# Nanobody mutations against an Arabidopsis Gnk2-homologous domain

The target is the Gnk2-homologous domain of putative cysteine-rich repeat secretory protein 21 from Arabidopsis thaliana.

Target sequence: YLHHKCVNDQGTYNSGTPYEKNLNSLIRTISTLNLNFGFVHSSNGDAPNSVFIKLQCRGDSYFSKCRSCLATANSEIRRRCPKNKEKIIWYDNCVLEISSIDT

Starting nanobody, numbered sequentially along the chain: EVKLVESGGGLVQPGGSLRLSCAASGRGYSVQNMGWYRQTPGKQRDLVAGISSYGDTRYGDSVKGRFTISRDNTKNTVYLQMNSLKPEDTAVYYCAAEMFDLERKRFYEYWGQGTQVTVSS

Computed backbone of the complex, before any changes:
């Protein structure tokens, strides 16, 4: 763990809302990948409930190392920034970014 | 169905260059990530390079600075420019694609048949 940001510029969401459902679905979908290339840039849902995820694994982190970093990063950013639509967390070997707009 | 068509392999002298290409096709899919792995006999496949549909790139440590991956999204084609080739780069190069099935809403991974690259004097 290096750093995180809970960003309020895009607003917040509550449990059970379409935004949360789209985020959970997108994480589940991404988690089925082997992450052969060590990054993801994907989206789910329709406006105004669209969710975008970027994952970038660094160095030689791909497959299991990248998957482990994604799992850890998702768990921690959800705990640290439970309601922010836009949130980012940095680790030594990956960065996870969640946003309501494509960055 | 989904097809990955690879081209551009061959024999080249040390210090030479080759350009690989791989075209992805398939109705009902959105091509997300594409790239290359390589394999020598008796070894596991190693990452060479990857590129996202947004232009994010990643390289294996042994090819950094010598290989460049690029992409034409209008043709769903990825290119690997291989410069300063070394005998250690001799391998079968496999194109790989991560494609999103628009109907099933999930990712699938597809691999090409491979193209031989041989670097020898």

All structures are computer models, and all binding effects are predicted from them rather than measured.

## Trial 1: p.Met34Asp

When introduced into the starting binder, our first template, p.Met34Asp has essentially no effect on predicted binding. Either side chain at this CDR1 position only grazes target Phe37, which may explain why a charge is tolerated. Elsewhere, binder Asp56 and Glu98 gain hydrogen bonds while Glu109 loses contacts. The mutation is not kept.

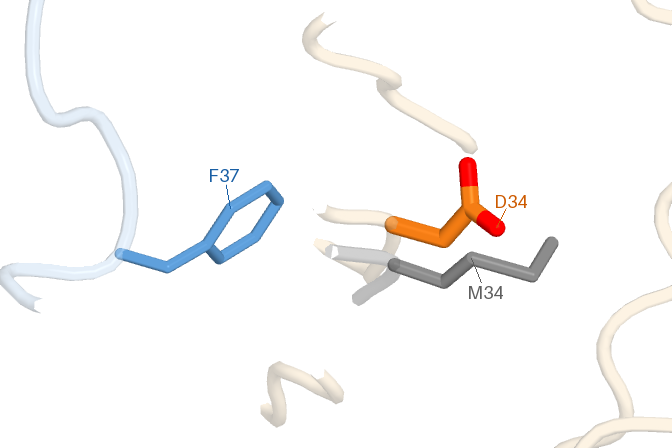
p.Met34Asp beside target Phe37, with the old side chain gray, the new one orange and the target blue. Each close-up shows one of several predicted models, with close polar atoms joined by dashes; the text goes by what most predictions agree on, which may be fewer bonds.

## Trial 2: p.Asn33Val and p.Glu98Ser

Incorporating p.Asn33Val and p.Glu98Ser is predicted to reduce affinity. In the template, Asn33 (CDR1) and Glu98 (CDR3) both lie against target Phe37 and hydrogen-bond to the target backbone, at Phe39 and Asn36 respectively. Valine has no polar side chain and serine may be too short, but the variant cannot be placed reliably enough to tell. The template stands.

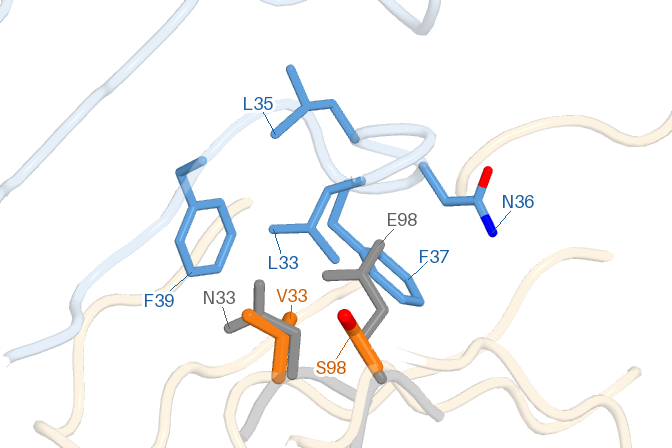
p.Asn33Val and p.Glu98Ser near target Leu33, Asn36, Phe37 and Phe39.

## Trial 3: p.Phe107Trp

When p.Phe107Trp is introduced, the modelled complex is tighter. Phe107 in CDR3 rests on target Thr29 and Leu33; tryptophan keeps both and also reaches Val40. The larger ring plausibly buries more hydrophobic surface in this setting, although contacts also shift at binder Tyr37, Glu98 and Glu109. This variant becomes the template.

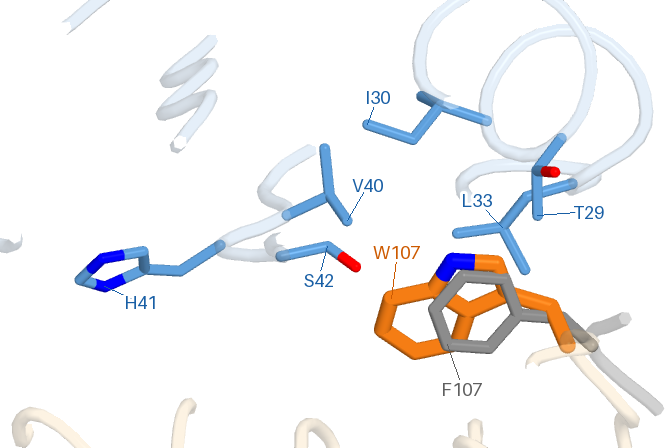
p.Phe107Trp among target Thr29, Ile30, Leu33 and Val40.

## Trial 4: p.Lys105Gln

Here p.Lys105Gln is evaluated, and the result is predicted to bind about as tightly as the template. Both lysine and glutamine at this CDR3 position merely brush target Thr29 and Asn44, so the positive charge seems to contribute little. The template keeps lysine.

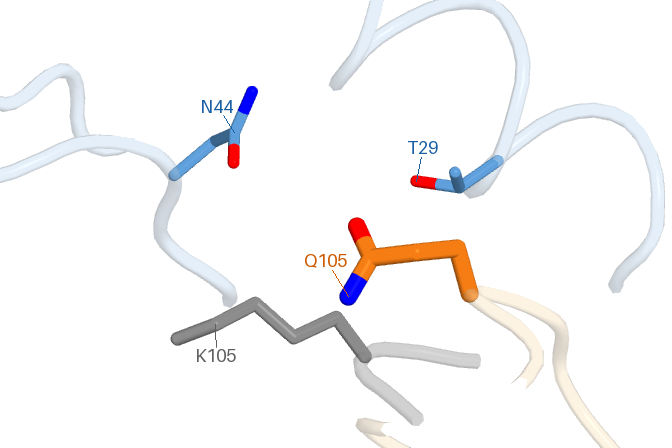
p.Lys105Gln beside target Thr29 and Asn44.

## Trial 5: p.Glu109Ser

In this binder, p.Glu109Ser leaves predicted binding about the same. Glu109 in CDR3 hydrogen-bonds to target Asn34 and Asn36, and serine does likewise. These neutral residues apparently accept a hydroxyl as readily as a carboxylate. The template is unchanged.

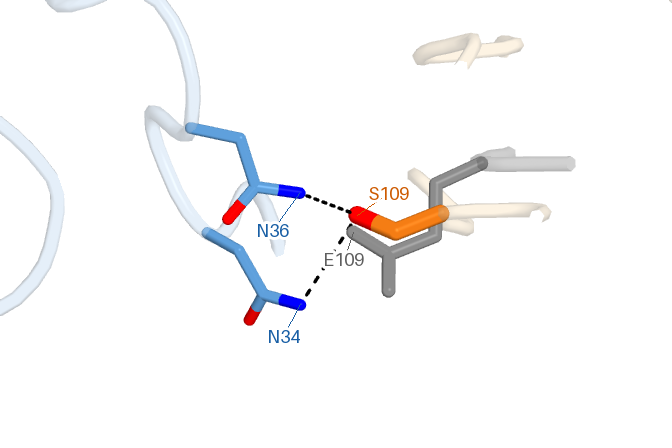
p.Glu109Ser with target Asn34 and Asn36.

## Trial 6: p.Asn33Arg and p.Asp56Phe

Incorporating p.Asn33Arg and p.Asp56Phe is expected to reduce affinity sharply. Binder Asn33 and Asp56 (CDR2) both sit against target Phe39, with Asn33 also bonding to its backbone. Bulkier replacements could crowd that ring, though the model gives no dependable arrangement to confirm it. Neither is kept.

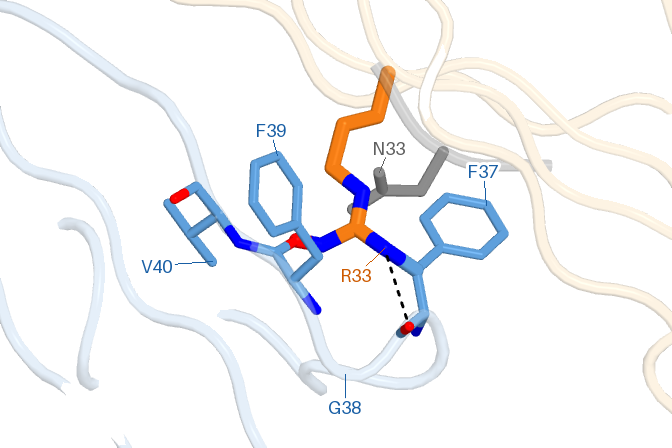
p.Asn33Arg beside target Phe37, Gly38, Phe39 and Val40.

## Trial 7: p.Phe100Trp and p.Trp107Phe

When p.Phe100Trp and p.Trp107Phe are introduced into CDR3, the predicted complex is much weaker. Binder Trp100 presses on target Thr29, which Phe100 only skimmed, while Phe107 trades target Val40 for Ile30. These modest changes do not explain so large a drop. The template stays.

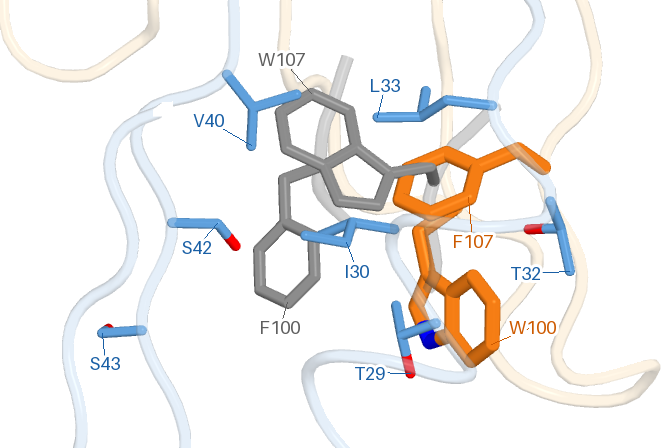
p.Phe100Trp and p.Trp107Phe near target Thr29, Ile30, Leu33 and Val40.

## Trial 8: p.Ser52Tyr

The mutation under test is p.Ser52Tyr, and it gives a far looser predicted binder than the template. Ser52 in CDR2 fits against target Phe39. The tyrosine variant has no reliable placement; a reasonable inference is that its ring cannot fit in the space serine occupies. Serine stays.

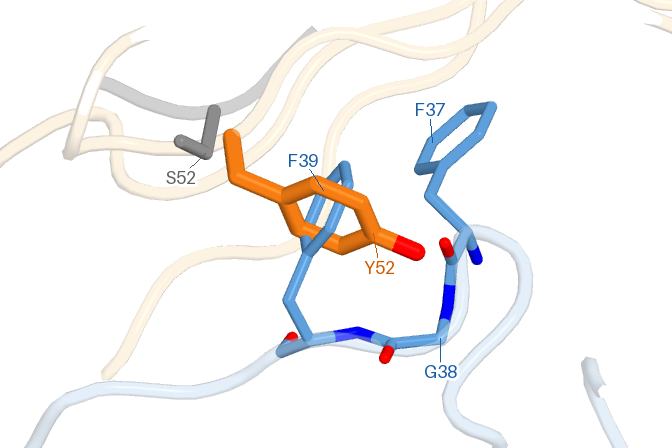
p.Ser52Tyr laid onto the template's pose, with target Phe37, Gly38 and Phe39.

## Trial 9: p.Gly35Ala and p.Arg58Ser

Introduced together, p.Gly35Ala and p.Arg58Ser severely impair predicted binding. Binder Arg58 in CDR2 leans on target Tyr62 and hydrogen-bonds to the backbone of target Phe37, Cys57, Gly59 and Ser61. Serine probably cannot reach that far, while alanine at CDR1 position 35 adds a methyl near target Phe37. With the bound geometry uncertain, either could be responsible, and both are dropped.

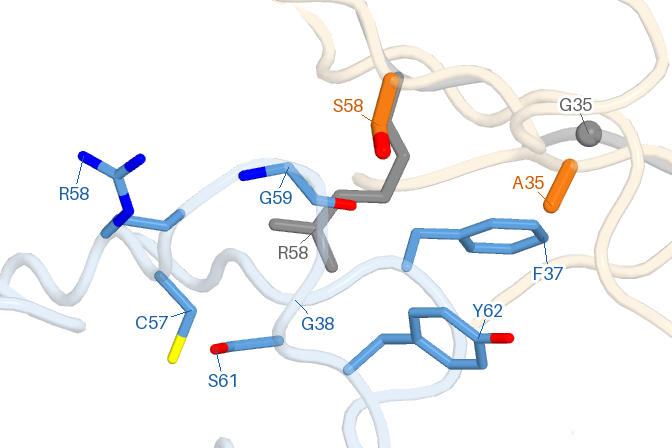
p.Gly35Ala and p.Arg58Ser laid onto the template's pose, near target Phe37, Gly59 and Tyr62.

## Trial 10: p.Met34Trp, p.Ser52Val and p.Glu109Tyr

Incorporating p.Met34Trp, p.Ser52Val and p.Glu109Tyr greatly reduces computed affinity, and no convincing complex emerges. Branched valine may crowd target Phe39, as proposed for tyrosine at the same position. However, large rings also arrive near target Phe37 and at the site that bonds to Asn34 and Asn36, so the cause remains open. None is retained.

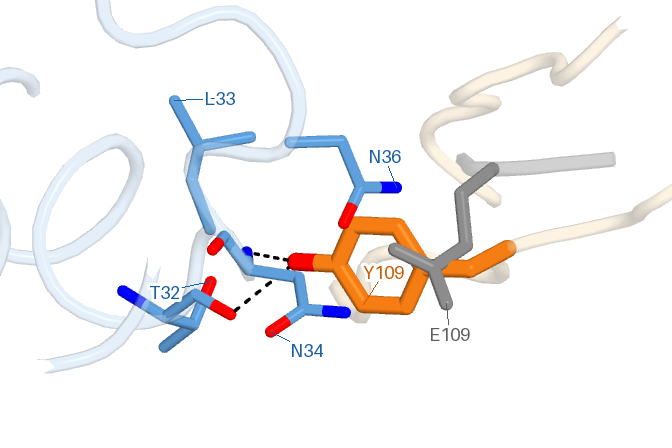
p.Glu109Tyr near target Thr32, Leu33, Asn34 and Asn36.

## Trial 11: p.Gln32Ala, p.Arg58Tyr and p.Phe100Asn

With p.Gln32Ala, p.Arg58Tyr and p.Phe100Asn, the complex is predicted to be far weaker. Binder Gln32 (CDR1) and Phe100 lie at the fringe, near target His41 and Thr29 respectively, whereas Arg58 is closely engaged. A rigid tyrosine may fit poorly in place of flexible arginine, but the variant's position is unresolved and the effects cannot be separated. The template holds.

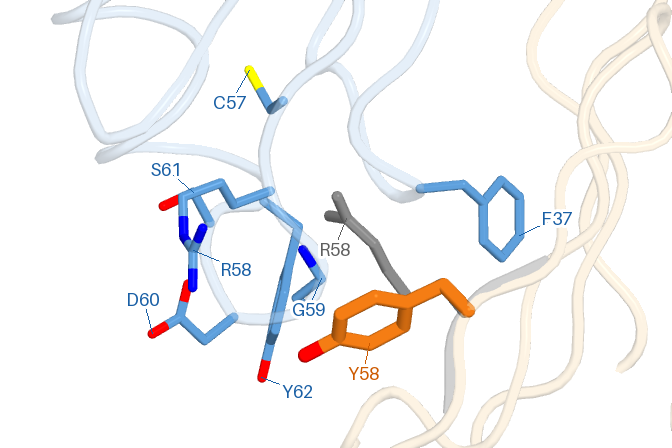
p.Arg58Tyr laid onto the template's pose, beside target Phe37 and Cys57 through Tyr62.

## Trial 12: p.Gln32Thr and p.Trp107Phe

This trial evaluates p.Gln32Thr with p.Trp107Phe, and the result is expected to bind far more loosely than the template. Binder Thr32 makes no lasting contact, and Phe107 loses target Val40 while its backbone gains a hydrogen bond to target Thr32. Binder Asp56 and Ala96 also lose their packing against target Phe39 and Phe37 respectively, which may contribute. The pair is discarded.

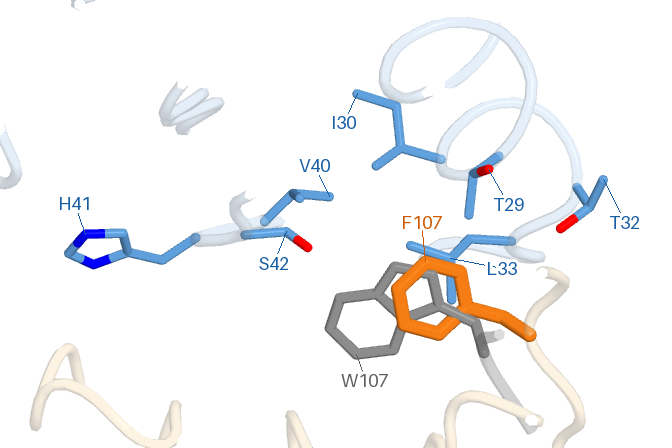
p.Trp107Phe among target Thr29, Thr32, Leu33 and Val40.

## Trial 13: p.Arg58Thr, p.Lys105Gln and p.Glu109Ser

When introduced into this binder, p.Arg58Thr, p.Lys105Gln and p.Glu109Ser improve predicted binding. Binder Thr58 gives up arginine's hydrogen bonds and settles against target Phe37 and Phe39, where its methyl group may suit the rings. Gln105 stays peripheral, and Ser109 bonds to target Asn36. Those two mutations were each neutral alone, which points toward threonine, though a combined effect is possible. All three enter the template.

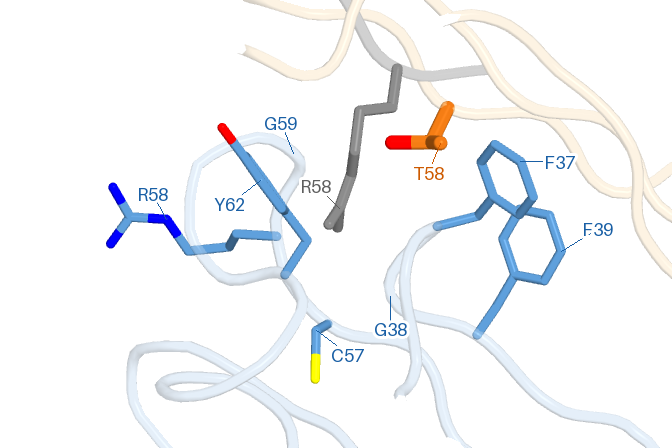
p.Arg58Thr with target Phe37, Phe39, Gly59 and Tyr62.

## Trial 14: p.Ile51Leu, p.Thr58Pro and p.Glu98Phe

Incorporating p.Ile51Leu, p.Thr58Pro and p.Glu98Phe is predicted to cut affinity steeply. Binder Ile51 in CDR2 has only glancing contact with target Phe39. Proline could distort the binder's backbone, and phenylalanine cannot reproduce Glu98's hydrogen bonds to target Asn36. Without a trustworthy model of the complex, these remain possibilities. None is carried forward.

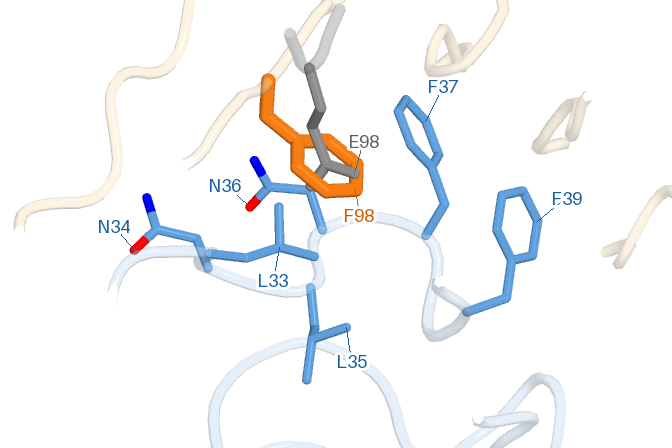
p.Glu98Phe laid onto the template's pose, near target Leu33, Asn36 and Phe37.

## Trial 15: p.Phe100Leu and p.Trp107Phe

When p.Phe100Leu and p.Trp107Phe are introduced, the modelled complex is tighter. Binder Leu100 eases away from target Thr29, while Phe107 gives up target Val40 and covers Thr29, Ile30 and Leu33. In CDR2, Tyr54 and Asp56 gain hydrogen bonds to target Ser43 and His41 respectively. Phe107 fared poorly in earlier combinations, so its value probably depends on the surrounding sequence, perhaps on the bulk at position 100. Both mutations join the template.

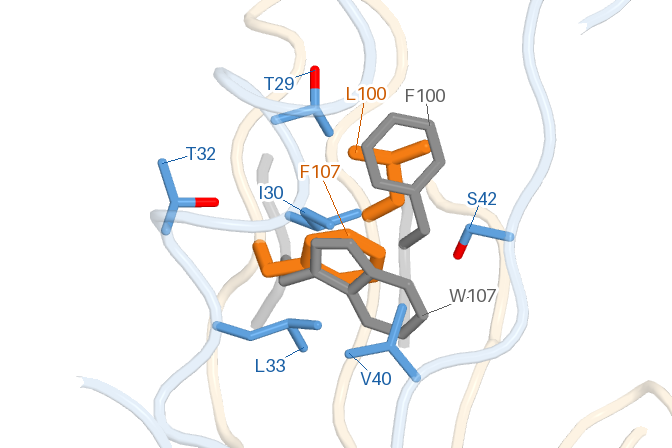
p.Phe100Leu and p.Trp107Phe among target Thr29, Ile30, Leu33 and Val40.

## Trial 16: p.Gln32Leu, p.Thr58Arg and p.Gln105Gly

Under evaluation are p.Gln32Leu, p.Thr58Arg and p.Gln105Gly, and the result is a looser predicted binder than the template. Binder Leu32 meets target Leu33, and Arg58 regains its network with the target backbone, while Gly105 loses a backbone hydrogen bond to target Thr29. The contacts, mostly gains, do not explain the decline; glycine's flexibility or the cost of burying arginine might. The template is retained.

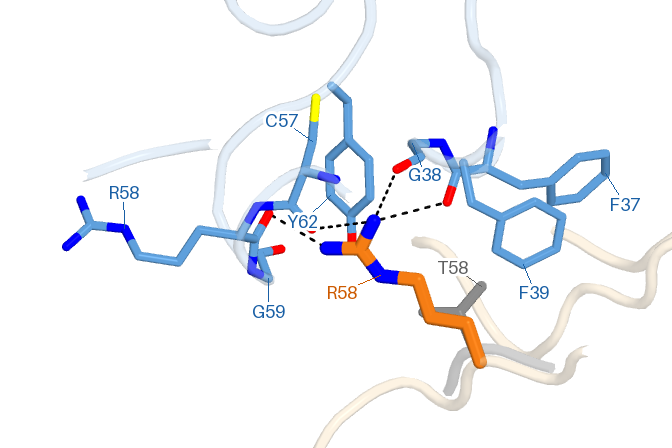
p.Thr58Arg beside target Phe37, Phe39, Gly59 and Tyr62.

## The best design

The design from trial 15 ranks highest, with a confidently modelled interface and far better predicted binding than the start. It carries p.Arg58Thr, p.Phe100Leu, p.Lys105Gln and p.Glu109Ser, with position 107 back to phenylalanine.

Final sequence: EVKLVESGGGLVQPGGSLRLSCAASGRGYSVQNMGWYRQTPGKQRDLVAGISSYGDTTYGDSVKGRFTISRDNTKNTVYLQMNSLKPEDTAVYYCAAEMLDLERQRFYSYWGQGTQVTVSS

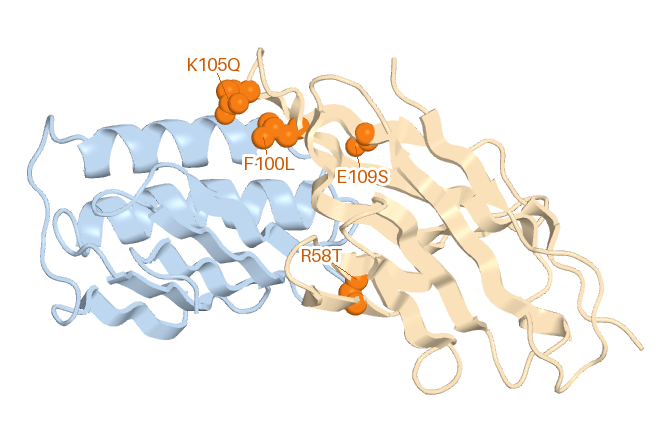
The final complex, with the target pale blue, the binder pale orange and side chains that differ from the start as orange spheres.

## What this target wants from a binder

The predictions favor a close fit around target Phe37 and Phe39, supplied by binder Asn33, Ser52, Thr58 and framework Leu47. Position 52 appears to need a small side chain. At 58, the best designs use compact threonine, despite arginine's richer hydrogen bonding.

The target loop from Asn34 to Asn36 is best served by polar partners: binder Glu98, framework Tyr37, and serine or glutamate at 109. Binder Tyr54 and Asp56 add hydrogen bonds at target Ser43 and His41.

Target Thr29 and Leu33 suit an aromatic ring at binder position 107, chosen with its surroundings: tryptophan is favored in the starting sequence, and phenylalanine alongside Leu100 in the final one.

The predictions argue against bulk beside target Phe39. Less certainly, because these changes came only in combinations, they also disfavor replacing binder Gln32, Asn33, Gly35 or Glu98, placing serine, tyrosine or proline at 58, and pairing Trp100 with Phe107.